# Antibody mutations at an adenine phosphoribosyltransferase interface

The target is adenine phosphoribosyltransferase from a marine sediment metagenome.

Target sequence: MLLKGEKVLLFDDLLATGGTAKAAVNLIEKAGGIVKGIAFVIELTGSLNGRKKLKDYKVISLLEIPVEE

Starting antibody Fv: VH: QVQLQQSGAELVKPGASVKISCKASGYTFTYDVSNWVKQRPGKGLEWIGQILHSKDLTNYNGKFKGKATLTADKSSSTAYMQFSSLTSEDSAVYFCARLVLIGFELTEYWGQGTTLTVSS VL: DIQMTQTTSSLSASLGDRVSISCRASQDVEHYLNWYQQKPDGTVKLLIHYADDLLSGVPSRFSGSGFGTDYSLTITNLEQEDIATYFCQQYYSLPRTFGAGTKLEIK

This is the structural model for those sequences.
Amino acid sequence: MLLKGEKVLLFDDLLATGGTAKAAVNLIEKAGGIVKGIAFVIELTGSLNGRKKLKDYKVISLLEIPVEE
Amino acid sequence: QVQLQQSGAELVKPGASVKISCKASGYTFTYDVSNWVKQRPGKGLEWIGQILHSKDLTNYNGKFKGKATLTADKSSSTAYMQFSSLTSEDSAVYFCARLVLIGFELTEYWGQGTTLTVSS
Amino acid sequence: DIQMTQTTSSLSASLGDRVSISCRASQDVEHYLNWYQQKPDGTVKLLIHYADDLLSGVPSRFSGSGFGTDYSLTITNLEQEDIATYFCQQYYSLPRTFGAGTKLEIK
């Protein structure tokens, strides 16, 4: 159970378009959580920019891989 | 408290091989990425490559492809970099680095460096 | 490879000064740029990630700025402990590449 006002760091394996992460953030915030940061193992960059979908949050990635269209 | 401890200084002859280790302690992160960096005096920093420990996924700077081989032992939280066919141009200090999240704070830890001297 | 240019190799300043260290990329790196500090004893520390985000524990007198190909590290109110060499690094593409470094000395 997520407590109201609880600080959350969201972890996921992959940032591509950002849709999945955005949905998870929205769910946490609807439950009263505060998302302090979002971390990924892999971020796809270049032709993808999922980071823009998460522009209101601190985003951290361990490995950035540029991809082509 | 995360600490990265690298293996000690190496003095070797040209043509030899060497394996440098980098052990993390004080924290275990499931998705560990180690980066390796070379520094020669007065030459700044050169990125050698990286390894995602959980998947043995490696990326190398093309300059070091065939020279350096990155491996990891997840059970001991230790990353390794092996050089082959050493020349005097490989004399440098070598660093490992690992990005870590503790609580809600990002920190990148660097090992103390390993000095490699290749001398006839 | 993306080339990172720090045109100033050495910079001398007084305690309390404000300095800026420039870094230019050979192409747009879209904010994927770090700043590192290497102390005289050889220890290396990440100061700023993603061009302008200060890491925890880094004094607020450090700041990063920039856009496209041009980035800067600014240090205000210089202190003795700021004696170091400062490197920019792009991580937009592989291989990751560093600038040649700017050595900061206090007169």

All structures and binding outcomes here are computed predictions, and none comes from an experiment.

## Heavy CDR1 and CDR2, and the light-chain tyrosines

The first variant pairs H:Q50L with L:Y50W (H: and L: mark the sequentially numbered heavy and light chains; unprefixed residues are the target's). H:Gln50 rests against Leu63, and L:Tyr50 against Arg51. With both mutations applied, predicted binding is reduced, so the starting design remains the current lead. The variant cannot be placed reliably on the target, leaving no contacts to show which mutation is responsible.

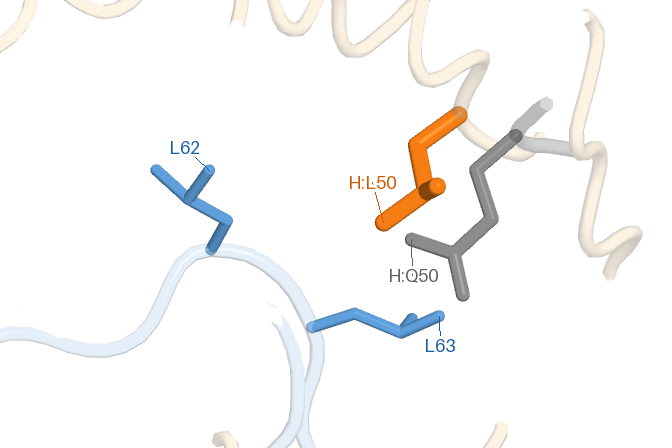
H:Q50L beside Leu62 and Leu63, with the old side chain gray, the new one orange and target residues blue. Only one of the repeated predictions is pictured each time, with dashes for its possible hydrogen bonds; some don't hold up in repeat predictions, and the text doesn't count them.

H:Y31L and L:Y32S replace two tyrosines. H:Tyr31 hydrogen-bonds to Asp13 and touches Val41, while L:Tyr32 hydrogen-bonds to Glu43 and also lies against Thr45 and Arg51. This variant's computed affinity sinks below the current lead's, and it is dropped. Its binding position is uncertain, but shorter side chains plausibly cannot match tyrosine's combination of a broad ring and a far-reaching hydroxyl.

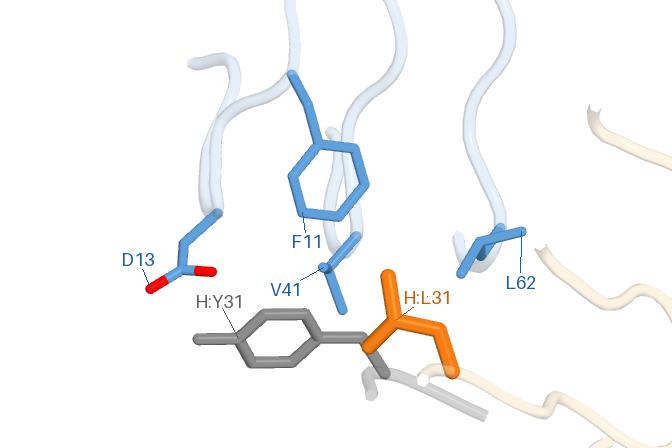
H:Y31L with Phe11, Asp13, Val41 and Leu62.

H:F29Y changes a residue with no stable target contact, and H:L52V shortens one that sits on Val41 and Ile42. The bottom line is poorer predicted binding, and neither is kept. No dependable pose emerges. Valine may fall short of this hydrophobic patch, though an effect of H:F29Y on loop shape is also possible.

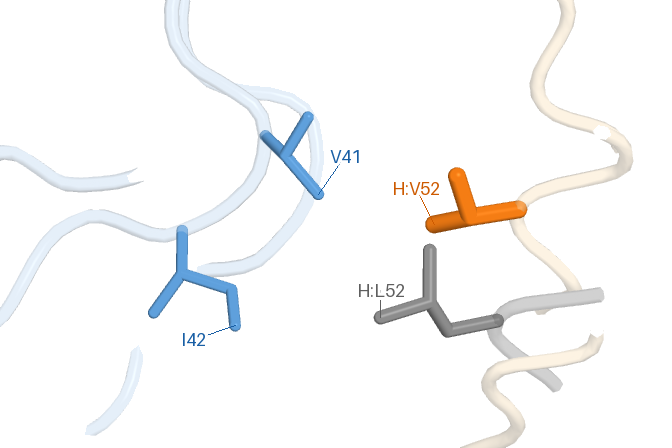
H:L52V beside Val41 and Ile42.

## The CDR3 loops and their surroundings

H:L99M, H:G103L and L:H49D come together. H:Leu99 contacts Leu62, H:Gly103 grazes Leu9, and the framework residue L:His49 brushes Val59 and Ile60. The modelled variant behaves much like the current lead, which stays in place.

H:Met99 spans Ile60 and Leu62, L:Asp49 forms a salt bridge with Lys58, and L:Tyr32 gains a hydrogen bond to the Val59 backbone. However, H:Leu103 finds no lasting partner and H:Phe104 loses Leu9. The gains and losses may cancel, and an exposed salt bridge often adds little because both charges must shed water.

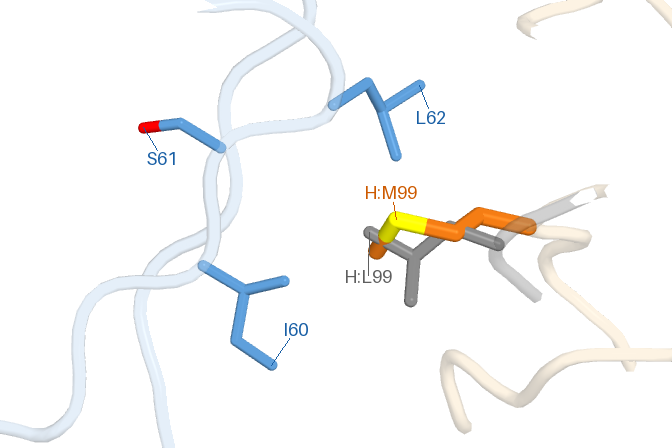
H:L99M with Ile60, Ser61 and Leu62.

H:Phe104 lies across Lys7, Val8, Leu9 and Lys36, whereas L:Leu94 makes no consistent contact. Introduce H:F104L and L:L94Y, and the result is an improvement in predicted binding. This variant becomes the current lead.

The antibody shifts on the target: H:Leu104 meets Leu9, Lys36, Gly37 and Ile60, and L:Tyr94 settles against Pro66. H:Lys55 reaches Ile42, L:Tyr32 reaches Glu64, and L:Arg96 trades its salt bridge with Glu64 for a hydrogen bond to that residue's backbone. Aromatic rings pair well with proline, and leucine may fit the hydrophobic surface more snugly, but the two contributions cannot be separated.

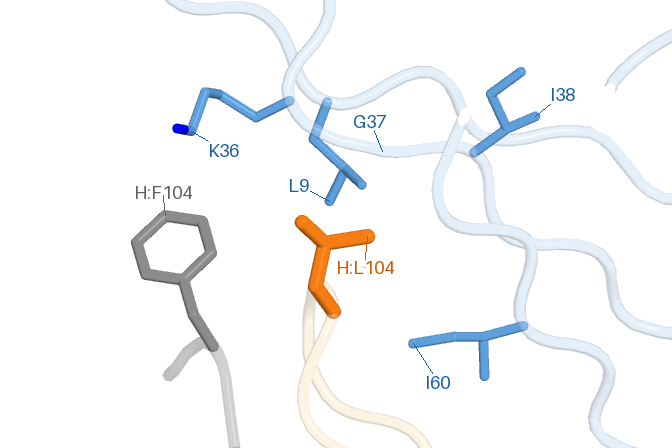
H:F104L with Leu9, Lys36, Gly37, Ile38 and Ile60, with the old binder laid onto the new pose.

## The patch around Ile42, Leu62 and Leu63

H:K55W and H:L57A both alter heavy CDR2, where H:Lys55 leans on Ile42 and H:Leu57 skims Ile42, Leu63 and Ile65. The predicted interface is far worse than the current lead's, and the pair is discarded. With no reliable pose, the cause stays open: tryptophan might crowd Ile42, or alanine might leave the loop poorly supported.

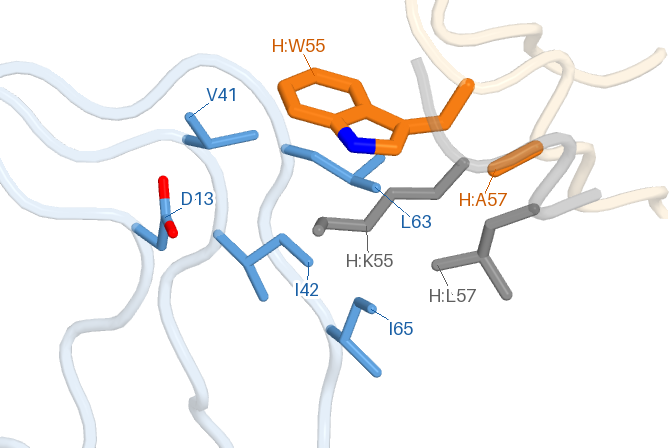
H:K55W and H:L57A with Asp13, Val41, Ile42, Leu63 and Ile65.

H:V33N and H:L99N replace two residues that press on Leu62, while H:L57F enlarges the leucine at the edge of Ile42, Leu63 and Ile65. With all three applied, binding is expected to be greatly reduced, and the current lead stands. The complex again has no well-defined arrangement. A likely contributor is that asparagine's polar amide gives up water without finding hydrogen-bond partners on a leucine side chain.

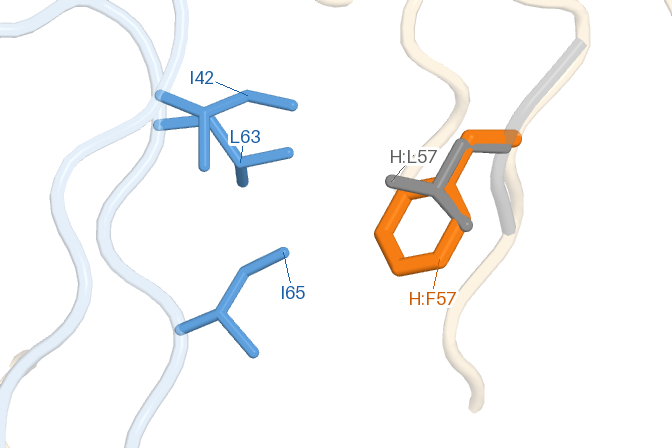
H:L57F near Ile42, Leu63 and Ile65.

## The CDR1 loops and neighbouring positions

H:D32A, H:T107S and L:E30D affect peripheral residues. H:Asp32 only grazes Leu62, H:Thr107 has no regular target partner, and L:Glu30 brushes Asn49. The modelled variant behaves as an improved binder, and all three mutations enter the current lead.

The new residues stay peripheral, with H:Ala32 just reaching Leu62 and L:Asp30 just reaching Lys52. Elsewhere, H:Leu104 picks up Ala39 and L:Tyr32 gains a hydrogen bond to Arg51. The mutated residues' own contacts do not explain the gain, though removing a charge beside hydrophobic Leu62 may help.

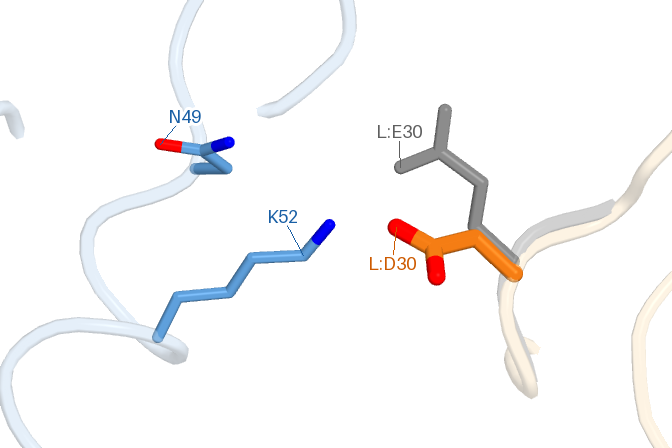
L:E30D with Asn49 and Lys52.

In the current lead, H:Tyr31 covers Phe11 and Val41, while L:Tyr32 hydrogen-bonds to Glu43 and Arg51 and also touches Thr45 and Glu64. Introduce H:Y31R and L:Y32R, and there is no real shift in computed binding, so neither is adopted.

H:Arg31 keeps both hydrophobic contacts, presumably through its long carbon stem. L:Arg32 forms salt bridges with Glu43 and Glu64 but sits close to the positive Arg51. That repulsion, along with the loss of the tyrosine's contacts, may offset the new attractions.

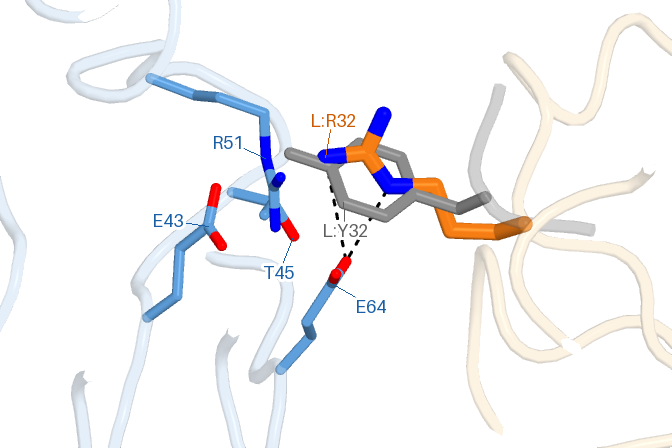
L:Y32R among Glu43, Thr45, Arg51 and Glu64.

The next variant combines H:Y31E, H:L99F and H:L106Q. H:Tyr31 contacts Phe11 and Val41, H:Leu99 contacts Leu62, and H:Leu106 contacts Ile60 and Leu62. Its predicted interface is worse than the current lead's, and it is set aside.

H:Glu31 retains only Val41 and H:Gln106 only Ile60, while H:Phe99 still meets Leu62. Nearby, H:Leu101 gains Ile60 and H:Leu104 loses Ile38. The two polar replacements probably cover this nonpolar surface less well, although the phenylalanine could also contribute.

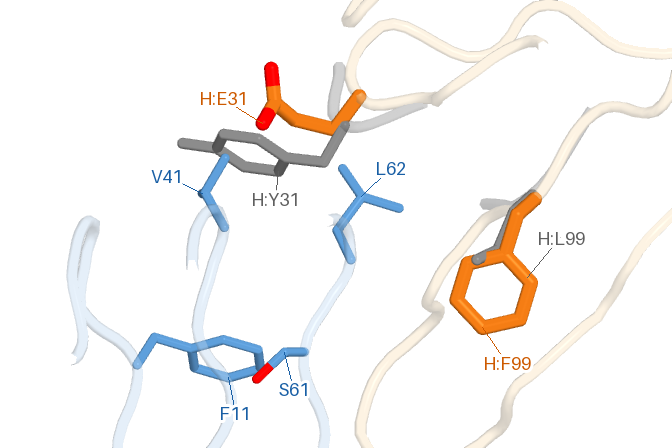
H:Y31E and H:L99F with Phe11, Val41, Ser61 and Leu62.

## The CDR2 loops and light CDR3

H:L52R, L:Y50W and L:Y94L change three contact points: H:Leu52 on Val41, Ile42 and Leu63, L:Tyr50 on Arg51, and L:Tyr94 on Pro66. With these applied, predicted binding is sharply reduced, and none is retained. There is no trustworthy pose to inspect. Burying a charge in a hydrophobic patch and taking the ring away from Pro66 are both plausible costs. L:Y50W has now appeared in two variants predicted to be weaker, but never alone.

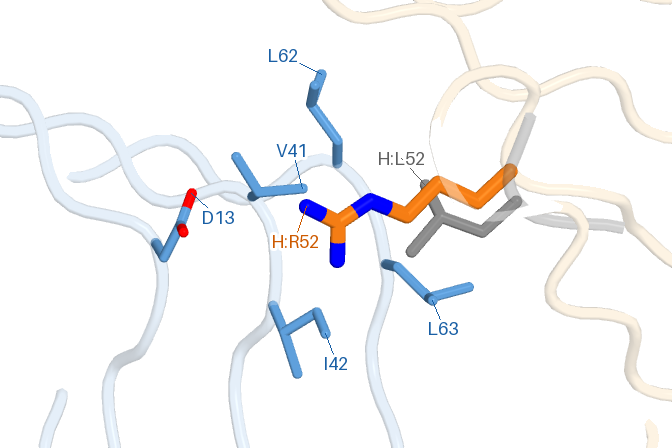
H:L52R with Asp13, Val41, Ile42, Leu62 and Leu63.

H:L57I reshapes the leucine that skims Ile42, Leu63 and Ile65, and L:R96H replaces the arginine that hydrogen-bonds to the Glu64 backbone. The variant's expected affinity rises above the current lead's, and both mutations are carried forward.

H:Ile57 only brushes Ile42, and L:His96 has no persistent target contact. Instead, L:Tyr94 takes over the hydrogen bond to the Glu64 backbone, and H:Gln50 regains contact with Leu63. The benefit therefore looks indirect, perhaps because neighbouring side chains have room to settle.

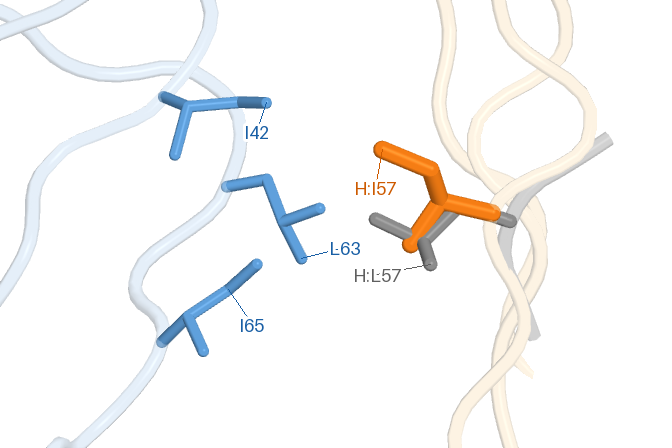
H:L57I near Ile42, Leu63 and Ile65.

## The hydrophobic face of the target's strands

H:L101Y and H:G103W add aromatic rings to heavy CDR3, where H:Leu101 touches Ala39 and Leu62 and H:Gly103 grazes Ala39. The bottom line is that predicted binding is essentially unaffected, so the current lead is unchanged.

H:Tyr101 adds Phe11, Phe40 and Ile60 to its partners and hydrogen-bonds to the backbone of Phe40, Ile60 and Ser61. H:Trp103 scarcely reaches Leu9. Meanwhile H:Leu104 gains Phe11 but loses Gly37 and Ile38, and H:Val33 loses Leu63. The added bulk may win contacts at its neighbours' expense.

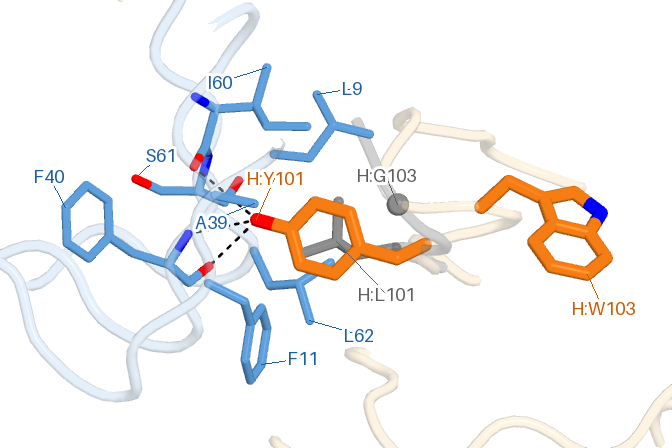
H:L101Y and H:G103W with Leu9, Phe11, Ala39, Phe40, Ile60, Ser61 and Leu62.

H:L52M replaces the leucine on Val41, Ile42 and Leu63, and H:L104W replaces the one on Leu9, Gly37, Ile38 and Ala39. The modelled variant behaves as a binder roughly equivalent to the current lead and is not taken up.

H:Met52 keeps the same partners and adds Leu62, while H:Trp104 exchanges Gly37 and Ile38 for Leu10 and Phe11. H:Lys55 gains Ile42 and H:Leu101 gains Ile60, but H:Gln50 loses Leu63. One hydrophobic arrangement seems to substitute for another.

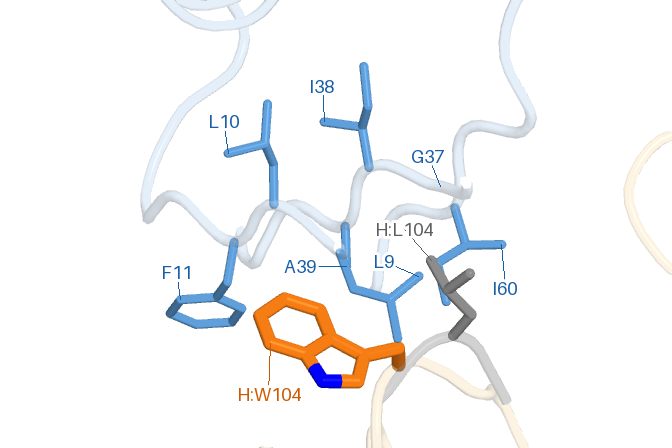
H:L104W with Leu9, Leu10, Phe11, Gly37, Ile38, Ala39 and Ile60.

## The CDR1 tyrosines

H:Y31F removes the hydroxyl from the ring on Phe11 and Val41. L:Y32N replaces the tyrosine that hydrogen-bonds to Glu43 and Arg51 and also rests on Thr45 and Glu64. Introduce both, and the result is a decline in predicted binding, so the current lead holds.

H:Phe31 preserves its contacts, but L:Asn32 only grazes Glu64. H:Val33 and H:Gln50 lose Leu63, and L:Tyr94 loses its backbone hydrogen bond. This suggests that the short asparagine is the main cost, consistent with the earlier serine and arginine variants, though none isolates the position.

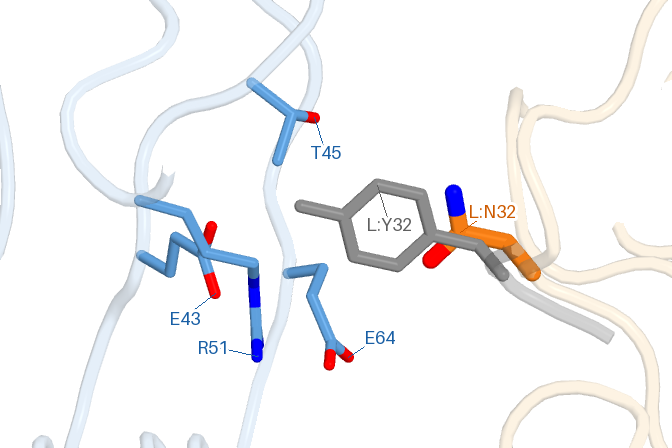
L:Y32N with Glu43, Thr45, Arg51 and Glu64.

## The whole interface

The best design carries H:D32A, H:L57I, H:F104L, H:T107S, L:E30D, L:L94Y and L:R96H. It is predicted to bind far better than the starting design, with a confidently modelled interface.

Final sequence: VH: QVQLQQSGAELVKPGASVKISCKASGYTFTYAVSNWVKQRPGKGLEWIGQILHSKDITNYNGKFKGKATLTADKSSSTAYMQFSSLTSEDSAVYFCARLVLIGLELSEYWGQGTTLTVSS VL: DIQMTQTTSSLSASLGDRVSISCRASQDVDHYLNWYQQKPDGTVKLLIHYADDLLSGVPSRFSGSGFGTDYSLTITNLEQEDIATYFCQQYYSYPHTFGAGTKLEIK

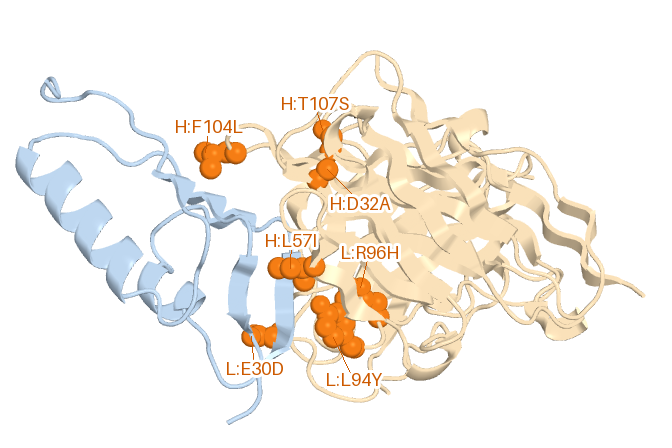
The final complex, with the target pale blue, the antibody pale orange and side chains that differ from the start as orange spheres.

The predictions favor medium-sized hydrophobic side chains across the target's nonpolar face. H:Val33, H:Leu99 and H:Leu101 surround Leu62, H:Leu52 covers Val41, Ile42 and Leu63, H:Leu104 spans Leu9 and Gly37 through Ala39, and H:Leu106 meets Ile60. At H:31, tyrosine or arginine can cover both Phe11 and Val41.

On the light chain, they favor a long, hydrogen-bonding side chain at L:32, where tyrosine engages both Glu43 and Arg51. They also favor tyrosine at L:94, against Pro66 and the Glu64 backbone. Modest changes at the rim accompany predicted gains, whereas extra bulk in heavy CDR3 brings no net benefit.

The predictions argue against polar or charged residues at H:33, H:52, H:99 and H:106, and against shortening H:52 or L:32. Tryptophan at L:50 or H:55 and alanine or phenylalanine at H:57 are also suspect. Every variant combines mutations, so each of these single-position preferences is an inference.